# Designing a minibinder against a Spirosoma DUF2281 domain-containing protein

Our target is a DUF2281 domain-containing protein from Spirosoma, possibly a single domain of it: MKAYTEFVDFIVQGLSPQQILAFRPSDETRERVRYLLTAEKTGTISADETTELNEFEQFEHLMRMTKARASQHGARG

Our starting minibinder is: MSKRKERRYDLMIDMLEKILDAIEKMVEERRRKGEPMPEDFKEALKILLELAEELYAETGSEKALRLIERIERVLEE

A model of the two together, with the target as the first chain:
Amino acid sequence: MKAYTEFVDFIVQGLSPQQILAFRPSDETRERVRYLLTAEKTGTISADETTELNEFEQFEHLMRMTKARASQHGARG
Amino acid sequence: MSKRKERRYDLMIDMLEKILDAIEKMVEERRRKGEPMPEDFKEALKILLELAEELYAETGSEKALRLIERIERVLEE
Repeated sequence: MKAYTEFVDFIVQGLSPQQILAFRPSDETRERVRYLLTAEKTGTISADETTELNEFEQFEHLMRMTKARASQHGARG
Repeated sequence: MSKRKERRYDLMIDMLEKILDAIEKMVEERRRKGEPMPEDFKEALKILLELAEELYAETGSEKALRLIERIERVLEE
């Protein structure tokens, strides 16, 4: 949930292909994901944490797809 | 296609819906103020439209179809 909120807050300043390409999750979000991945590997992850990790993984996948298309649309210009 | 991939796309569709909710609010506010939609904003919407179209093509999801329609409506205005 937090990663898409970060994205929304980032783009309210101006939605553009450049903003899409520039967006990165915060360092805190990235650290949280590292923790969640470790908890998954060690079998200590809770149900709520599994949901959180799944949401982040799908957000990252969505962002990769979106950035790829932004690159194709001449954001390279 | 596997049910795991289908579930992953369902989560991405849900996230795109939440992002679009926020974008529609930004567009509505700009319209109330008489502010035009910038060209790079429209370009970013076209990128999201292509993404929604890909998600619909992969899943047949009614939610993805509705997202396509919502984005097209925003672009028309």

Every structure and binding effect here is computed, and none is measured.

## M26V/F41I

I'd call M26V/F41I a heavy loser for predicted binding. In the parent sequence, binder M26 rests on target V12, and binder F41 on target L15. With both replacements, the model finds no reliable way to dock the binder. Perhaps these shorter, branched side chains cannot cover that hydrophobic patch.

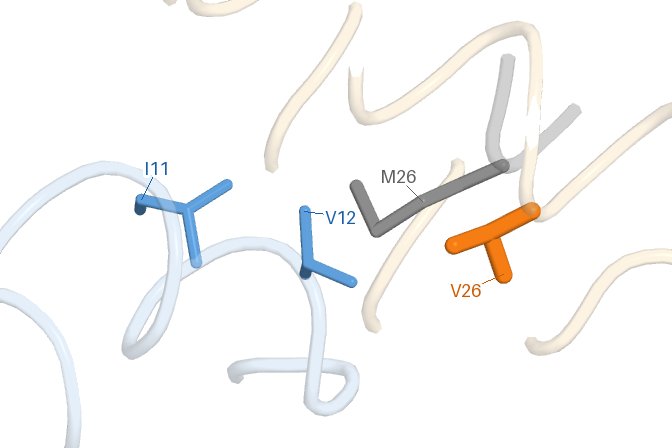
Binder M26V is shown with the old side chain in gray, the new one in orange, and target I11 and V12 in blue. In every panel, a dashed line is a polar contact in that particular model; the text follows the consensus of the predictions, so the two can differ.

## M12I/E43I/A44L/I47V

After M12I/E43I/A44L/I47V, the binder is predicted to hold the target far more loosely than the parent sequence does. Originally, binder M12 meets target Q58, H61 and L62, while the other positions together cover target L15 to P17, R69, A70 and H73. No dependable complex emerges, so I can't assign the blame.

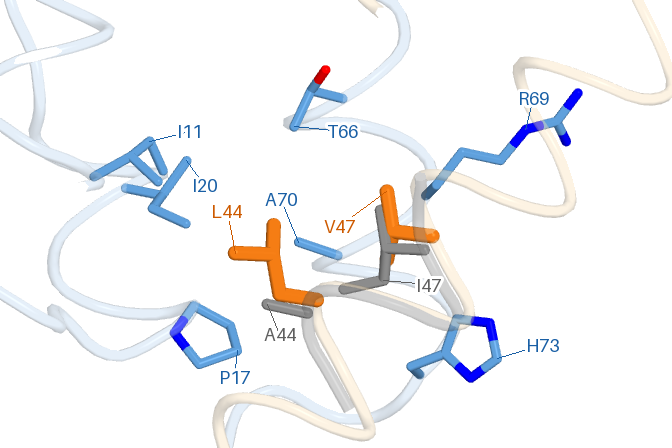
Binder I47V and A44L appear with target P17, I20, R69 and H73.

## R8N/A44L/I47L/L55F

R8N/A44L/I47L/L55F weakens predicted binding. Binder N8 hydrogen-bonds to target Q58, and binder F55 reaches target L62 and M65. But binder L44 trades target L15 and S16 for I20, binder L47 loses target P17, and binder I23 and F41 both leave target L15. Extra bulk at position 44 may be disturbing the fit around that target loop.

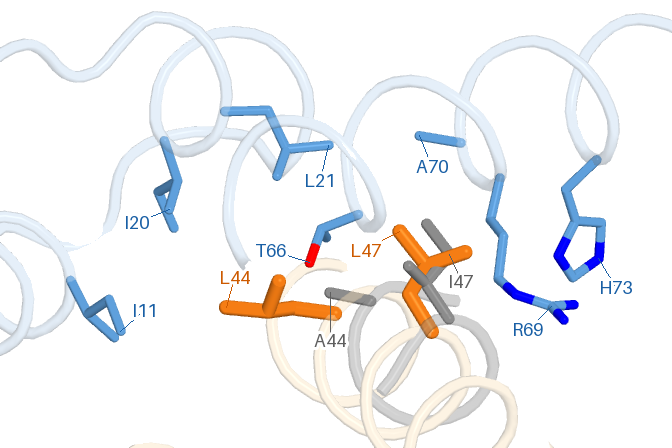
Binder I47L and A44L are drawn with target I20, R69, A70 and H73.

## M12L/E54L

What M12L/E54L does to predicted binding is reduce it sharply, leaving the binder's placement uncertain. In the parent sequence, binder M12 lies against target Q58, H61 and L62, and binder E54 touches target M65 and forms a salt bridge with target R69. Leucine cannot pair with that charge, which may be part of the cost.

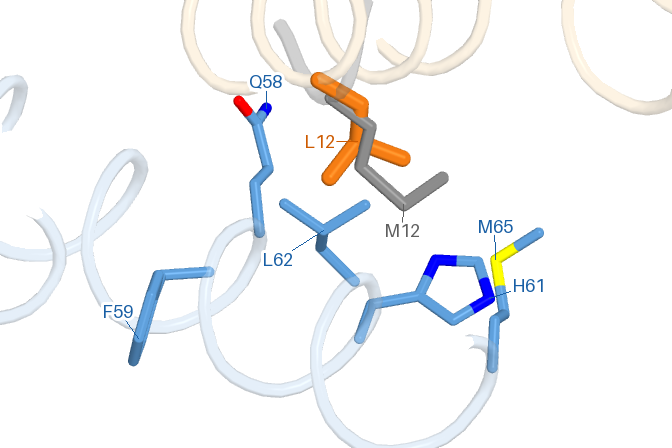
Binder M12L is shown beside target Q58, H61 and L62.

## K18G/D40G/E50G/E54Q

The binder with K18G/D40G/E50G/E54Q underperforms the parent sequence in the prediction. The glycines give up most or all of their predecessors' packing on target Y4, S16, R69 and H73. The salt bridges from binder E50 and E54 to target R69 disappear, though binder Q54 offers a hydrogen bond. I suspect the lost charge matters, and glycine may also loosen the helices.

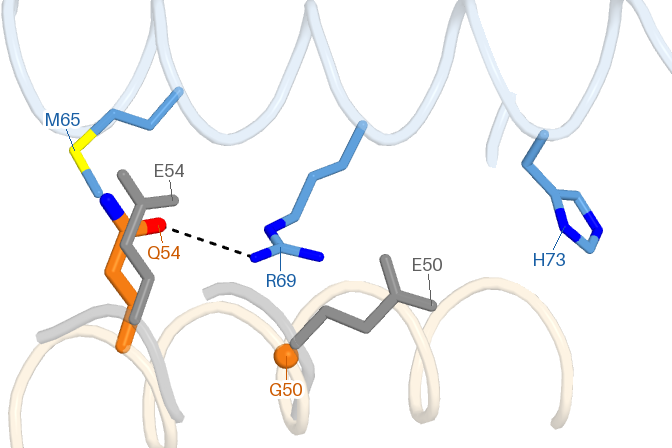
Binder E54Q and E50G appear with target M65, R69 and H73.

## L11M/L51V

I'd call L11M/L51V a big winner for predicted binding, and it becomes the parent sequence. On the first helix, binder M11 keeps target N54 and Q58 and adds target E55. On the second, binder V51 keeps target M65 and exchanges target L62 for T66. Binder L55 now packs against target M65, and binder E43 against target H73. The smaller valine may let the helix settle closer, but flexible methionine could deserve credit too.

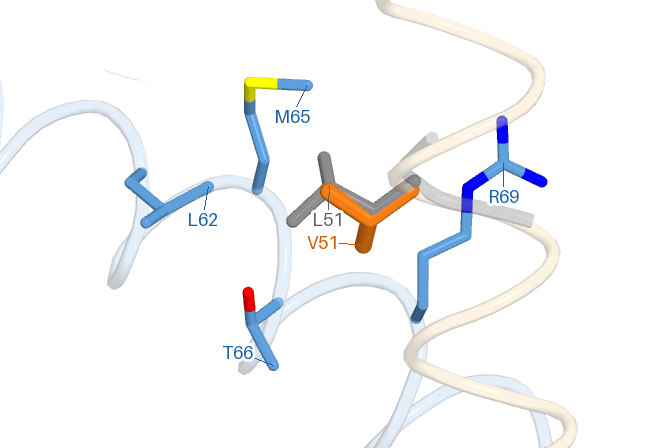
Binder L51V is drawn with target L62, M65 and T66.

## I19F/A44D/E50Y/V51L

After I19F/A44D/E50Y/V51L, the modelled grip is much looser than the parent sequence's, with no trustworthy arrangement of the partners. This round enlarges a residue facing target Y4 and F7, puts a charge beside hydrophobic target L15, removes a salt bridge to target R69, and restores binder L51. Any of these could contribute.

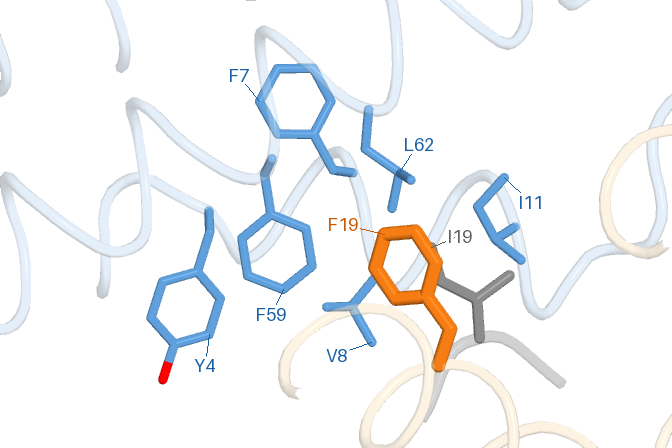
Binder I19F is shown among target Y4, F7, V8 and I11.

## L16I/M26F/F41I/I47L

L16I/M26F/F41I/I47L greatly weakens predicted binding. Binder L16 only grazes target L62, but binder M26 and F41 cover target V12, G14 and L15, and binder I47 sits among target P17, R69, A70 and H73. Everything stays hydrophobic, so shape is my suspect, though there is no reliable complex to check.

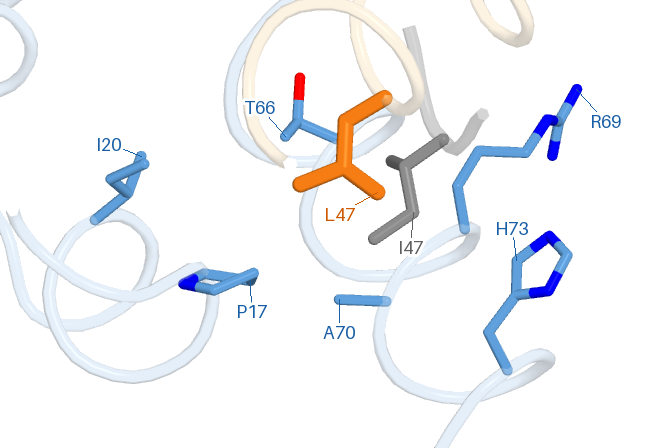
Binder I47L appears with target P17, R69, A70 and H73.

## E43Q/L48I/E50L/E54P

What E43Q/L48I/E50L/E54P does to computed binding is reduce it severely, and the docking is unresolved. Binder L48 hardly reaches the target, whereas the replaced glutamates supply hydrogen bonds to target H73 and salt bridges to target R69. Losing those charges plausibly hurts, and proline may distort the second helix.

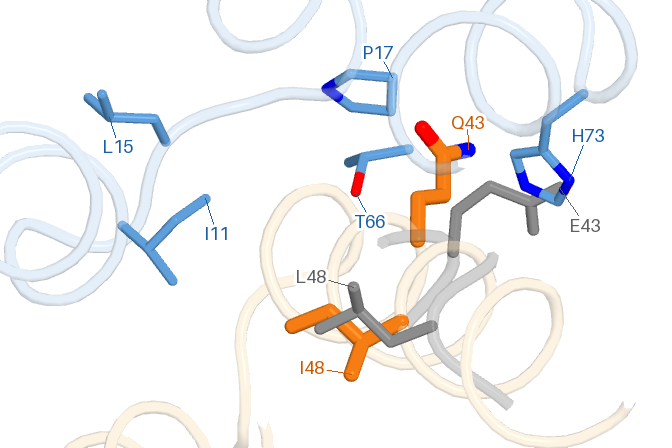
Binder E43Q and L48I are drawn with target L15, P17, T66 and H73.

## F41V/L55F

The binder with F41V/L55F is predicted to underperform the parent sequence. Binder V41 still touches target L15, and binder F55 keeps target M65 and adds target L62. Elsewhere, binder M26 gains target L15, while binder E43 stops packing against target H73. These contacts don't clearly explain the decline.

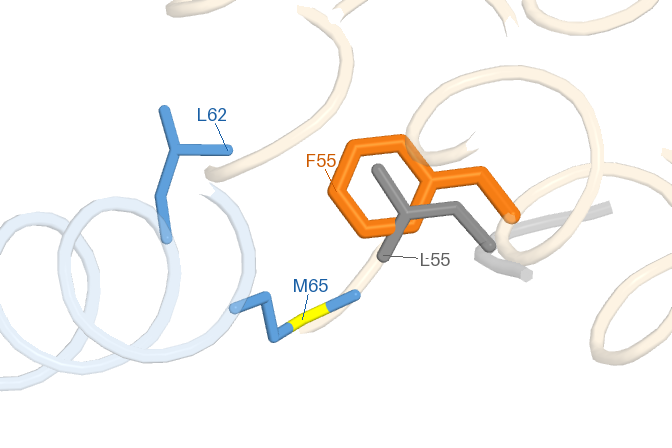
Binder L55F is shown beside target L62 and M65.

## R8H/M11Y/M15L/D40V

I'd call R8H/M11Y/M15L/D40V neutral for predicted binding, so the parent sequence stays. Binder H8 adds a hydrogen bond to target H61, binder Y11 drops target N54, and binder V40 keeps target S16. The new leucine exchanges target E55 and Q58 for M1, Y4 and L62. Binder E43 lets go of target H73, and binder E50 loses its salt bridge. Gains and losses may cancel.

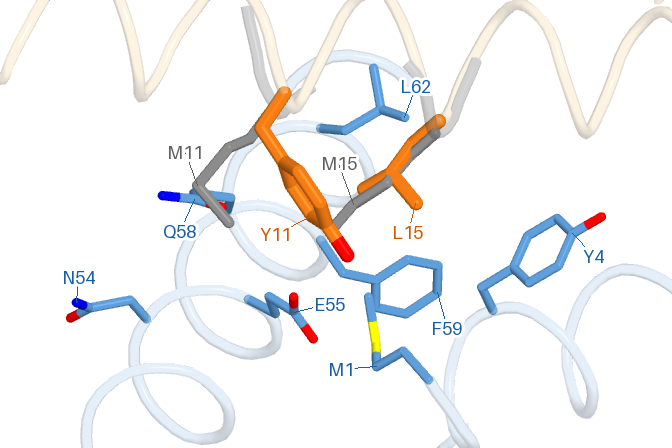
Binder M15L and M11Y appear with target Y4, E55, Q58 and F59.

## I23T/L45I

After I23T/L45I, the binder is expected to hold on more loosely than the parent sequence does. Position 45 just brushes target L15 either way. Binder I23, however, packs against target I11 and L15, which the smaller, polar threonine scarcely reaches. That loss probably outweighs gains elsewhere, including a hydrogen bond from binder R30 to the backbone of target Q13.

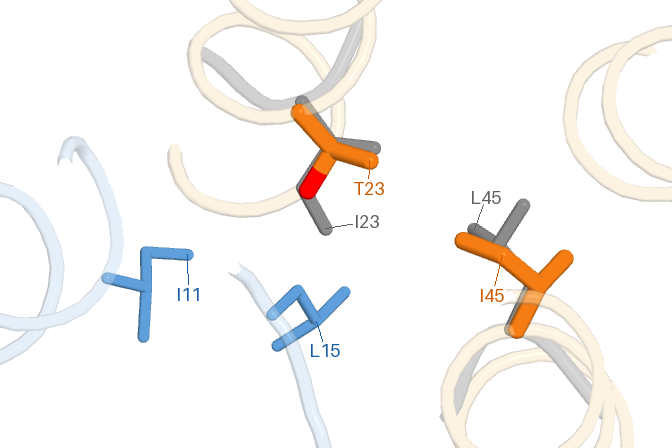
Binder I23T and L45I are drawn with target I11 and L15.

## I19E/E50V/V51L/E54V

I19E/E50V/V51L/E54V drastically weakens predicted binding and yields no convincing complex. A charge replaces the isoleucine against target Y4 and F7, target R69 loses its acidic partners, and leucine returns beside target M65 and T66. The chemistry looks mismatched, with an acid facing aromatic rings and valines facing a charge.

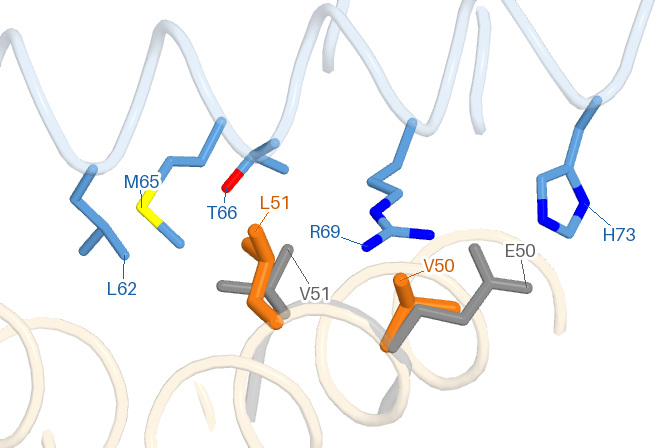
Binder V51L and E50V, laid onto the parent sequence's pose, appear with target M65, T66, R69 and H73.

## I47M/V51N

What I47M/V51N does to predicted binding is reduce it steeply. Binder M47 gains target I20 and T66 but abandons target R69 and H73, and binder E43 also loses target H73. Binder N51 hydrogen-bonds to target T66, yet that may not repay the cost of burying an amide beside target L62 and M65.

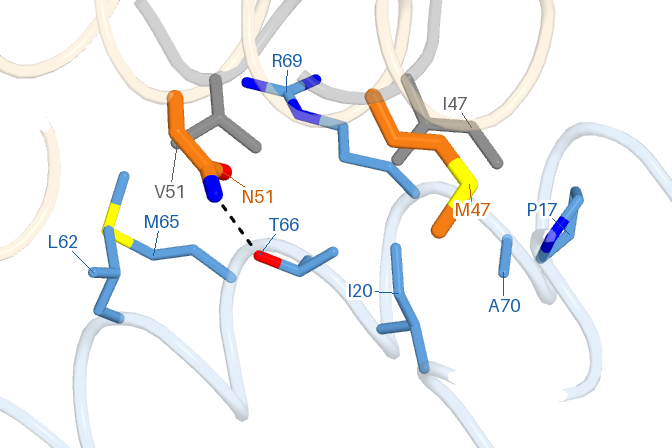
Binder I47M and V51N are shown with target I20, L62, M65 and T66.

## I47F/L55V

The binder with I47F/L55V falls far short of the parent sequence in predicted binding, and its position on the target is unclear. Phenylalanine may crowd the space between target P17 and A70, while valine may be too short to preserve binder L55's contact with target M65.

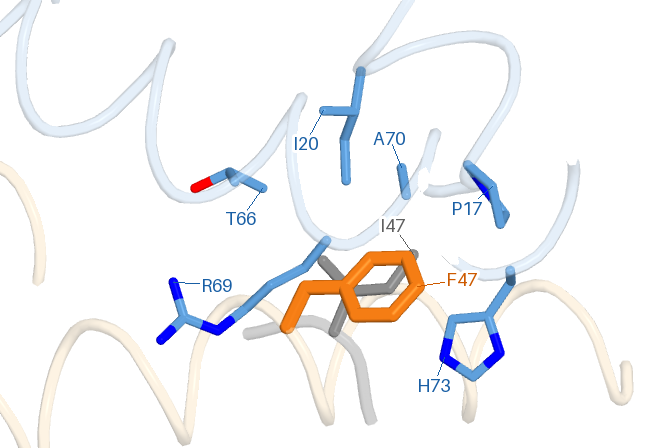
Binder I47F appears among target P17, R69, A70 and H73.

## K18G/E28R/L48F/T59S

I'd call K18G/E28R/L48F/T59S a winner for predicted binding, and all four replacements enter the parent sequence. Where binder L48 only skims the target, F48 packs against target F7, I20 and T66. Binder G18 largely releases target Y4, but binder I19 gains a backbone hydrogen bond to it. Binder M15 also gains target M1, and binder I47 target I20. Binder R28 and S59 make no lasting target contact. The ring filling a hydrophobic gap is my favored explanation, though nothing isolates it.

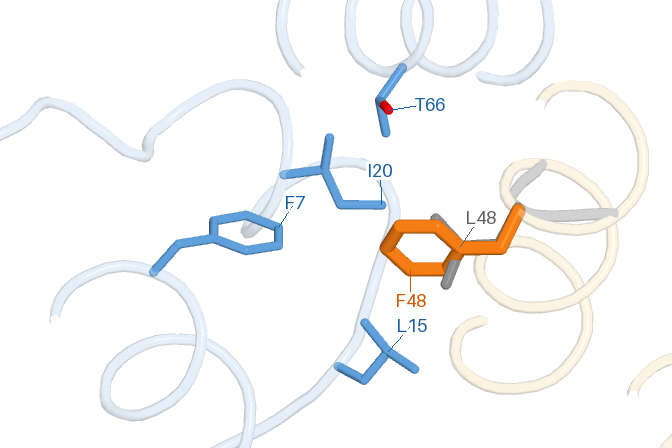
Binder L48F is drawn with target F7, L15, I20 and T66.

## D40G/F41M/S61L/I68V

After D40G/F41M/S61L/I68V, the predicted hold is about as tight as before, and we keep the parent sequence. Binder G40 loses most of its contact with target S16, while binder M41 stays against target L15 and adds a backbone-to-backbone hydrogen bond with it, possibly compensating. Binder positions 61 and 68 have no steady contact either way.

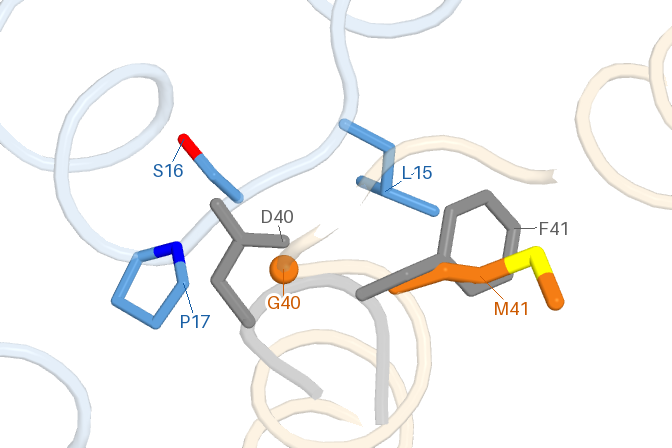
Binder D40G and F41M are shown beside target L15, S16 and P17.

## L16F/A44M

L16F/A44M weakens predicted binding. Binder F16, like the leucine, only grazes target L62. Binder M44 keeps target L15 and S16 and adds target I11 and P17. The added contacts don't explain the loss, though crowding at the target loop is possible.

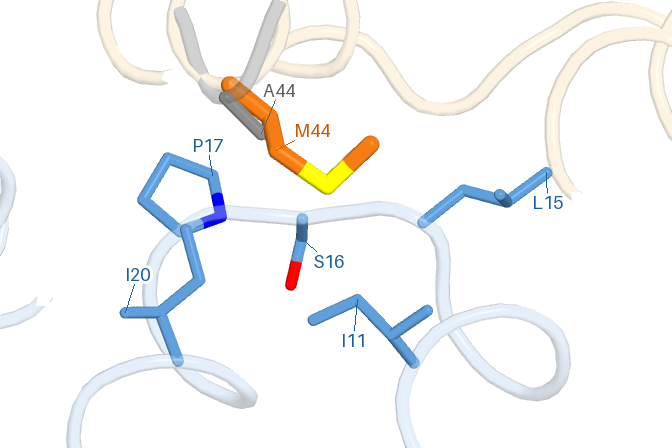
Binder A44M appears with target I11, L15, S16 and P17.

## L11M/K18G/E28R/L48F/L51V/T59S

Our best design combines the two winning rounds and is predicted to bind far better than the starting minibinder. Its sequence is: MSKRKERRYDMMIDMLEGILDAIEKMVRERRRKGEPMPEDFKEALKIFLEVAEELYAESGSEKALRLIERIERVLEE

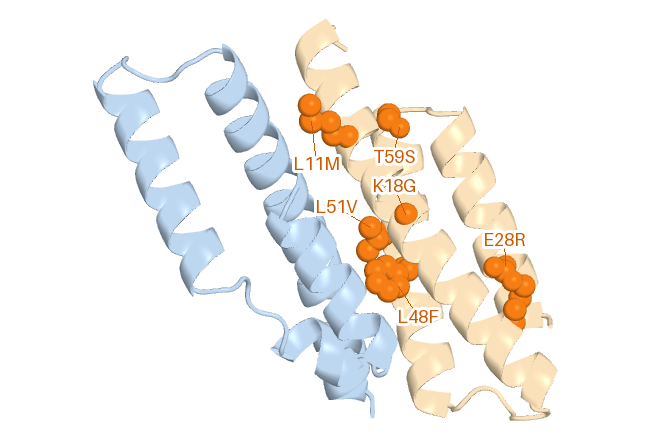
The whole complex shows the target in pale blue, the binder in pale orange, and side chains that differ from the start as orange spheres.

So what does this target want? The predictions favor a largely hydrophobic face across two binder helices. On the first, methionines at 11, 12 and 15 cover the surface around target Q58, while binder I19, I23 and M26 meet target Y4, F7, V12 and L15.

On the second, they favor a particular pattern of sizes: phenylalanine or methionine at 41, small alanine at 44, isoleucine at 47, an aromatic ring at 48, compact valine at 51 and leucine at 55. Alongside these, binder E54 pairs with target R69, and binder E50 hydrogen-bonds to target H73.

The predictions disfavor variants that enlarge binder A44, replace binder I47, put polar side chains at binder positions 19, 23 or 51, or remove binder E54's charge. Because these replacements always come with others, each preference is an inference. Together they suggest that fit and matching chemistry matter more here than simply adding contacts.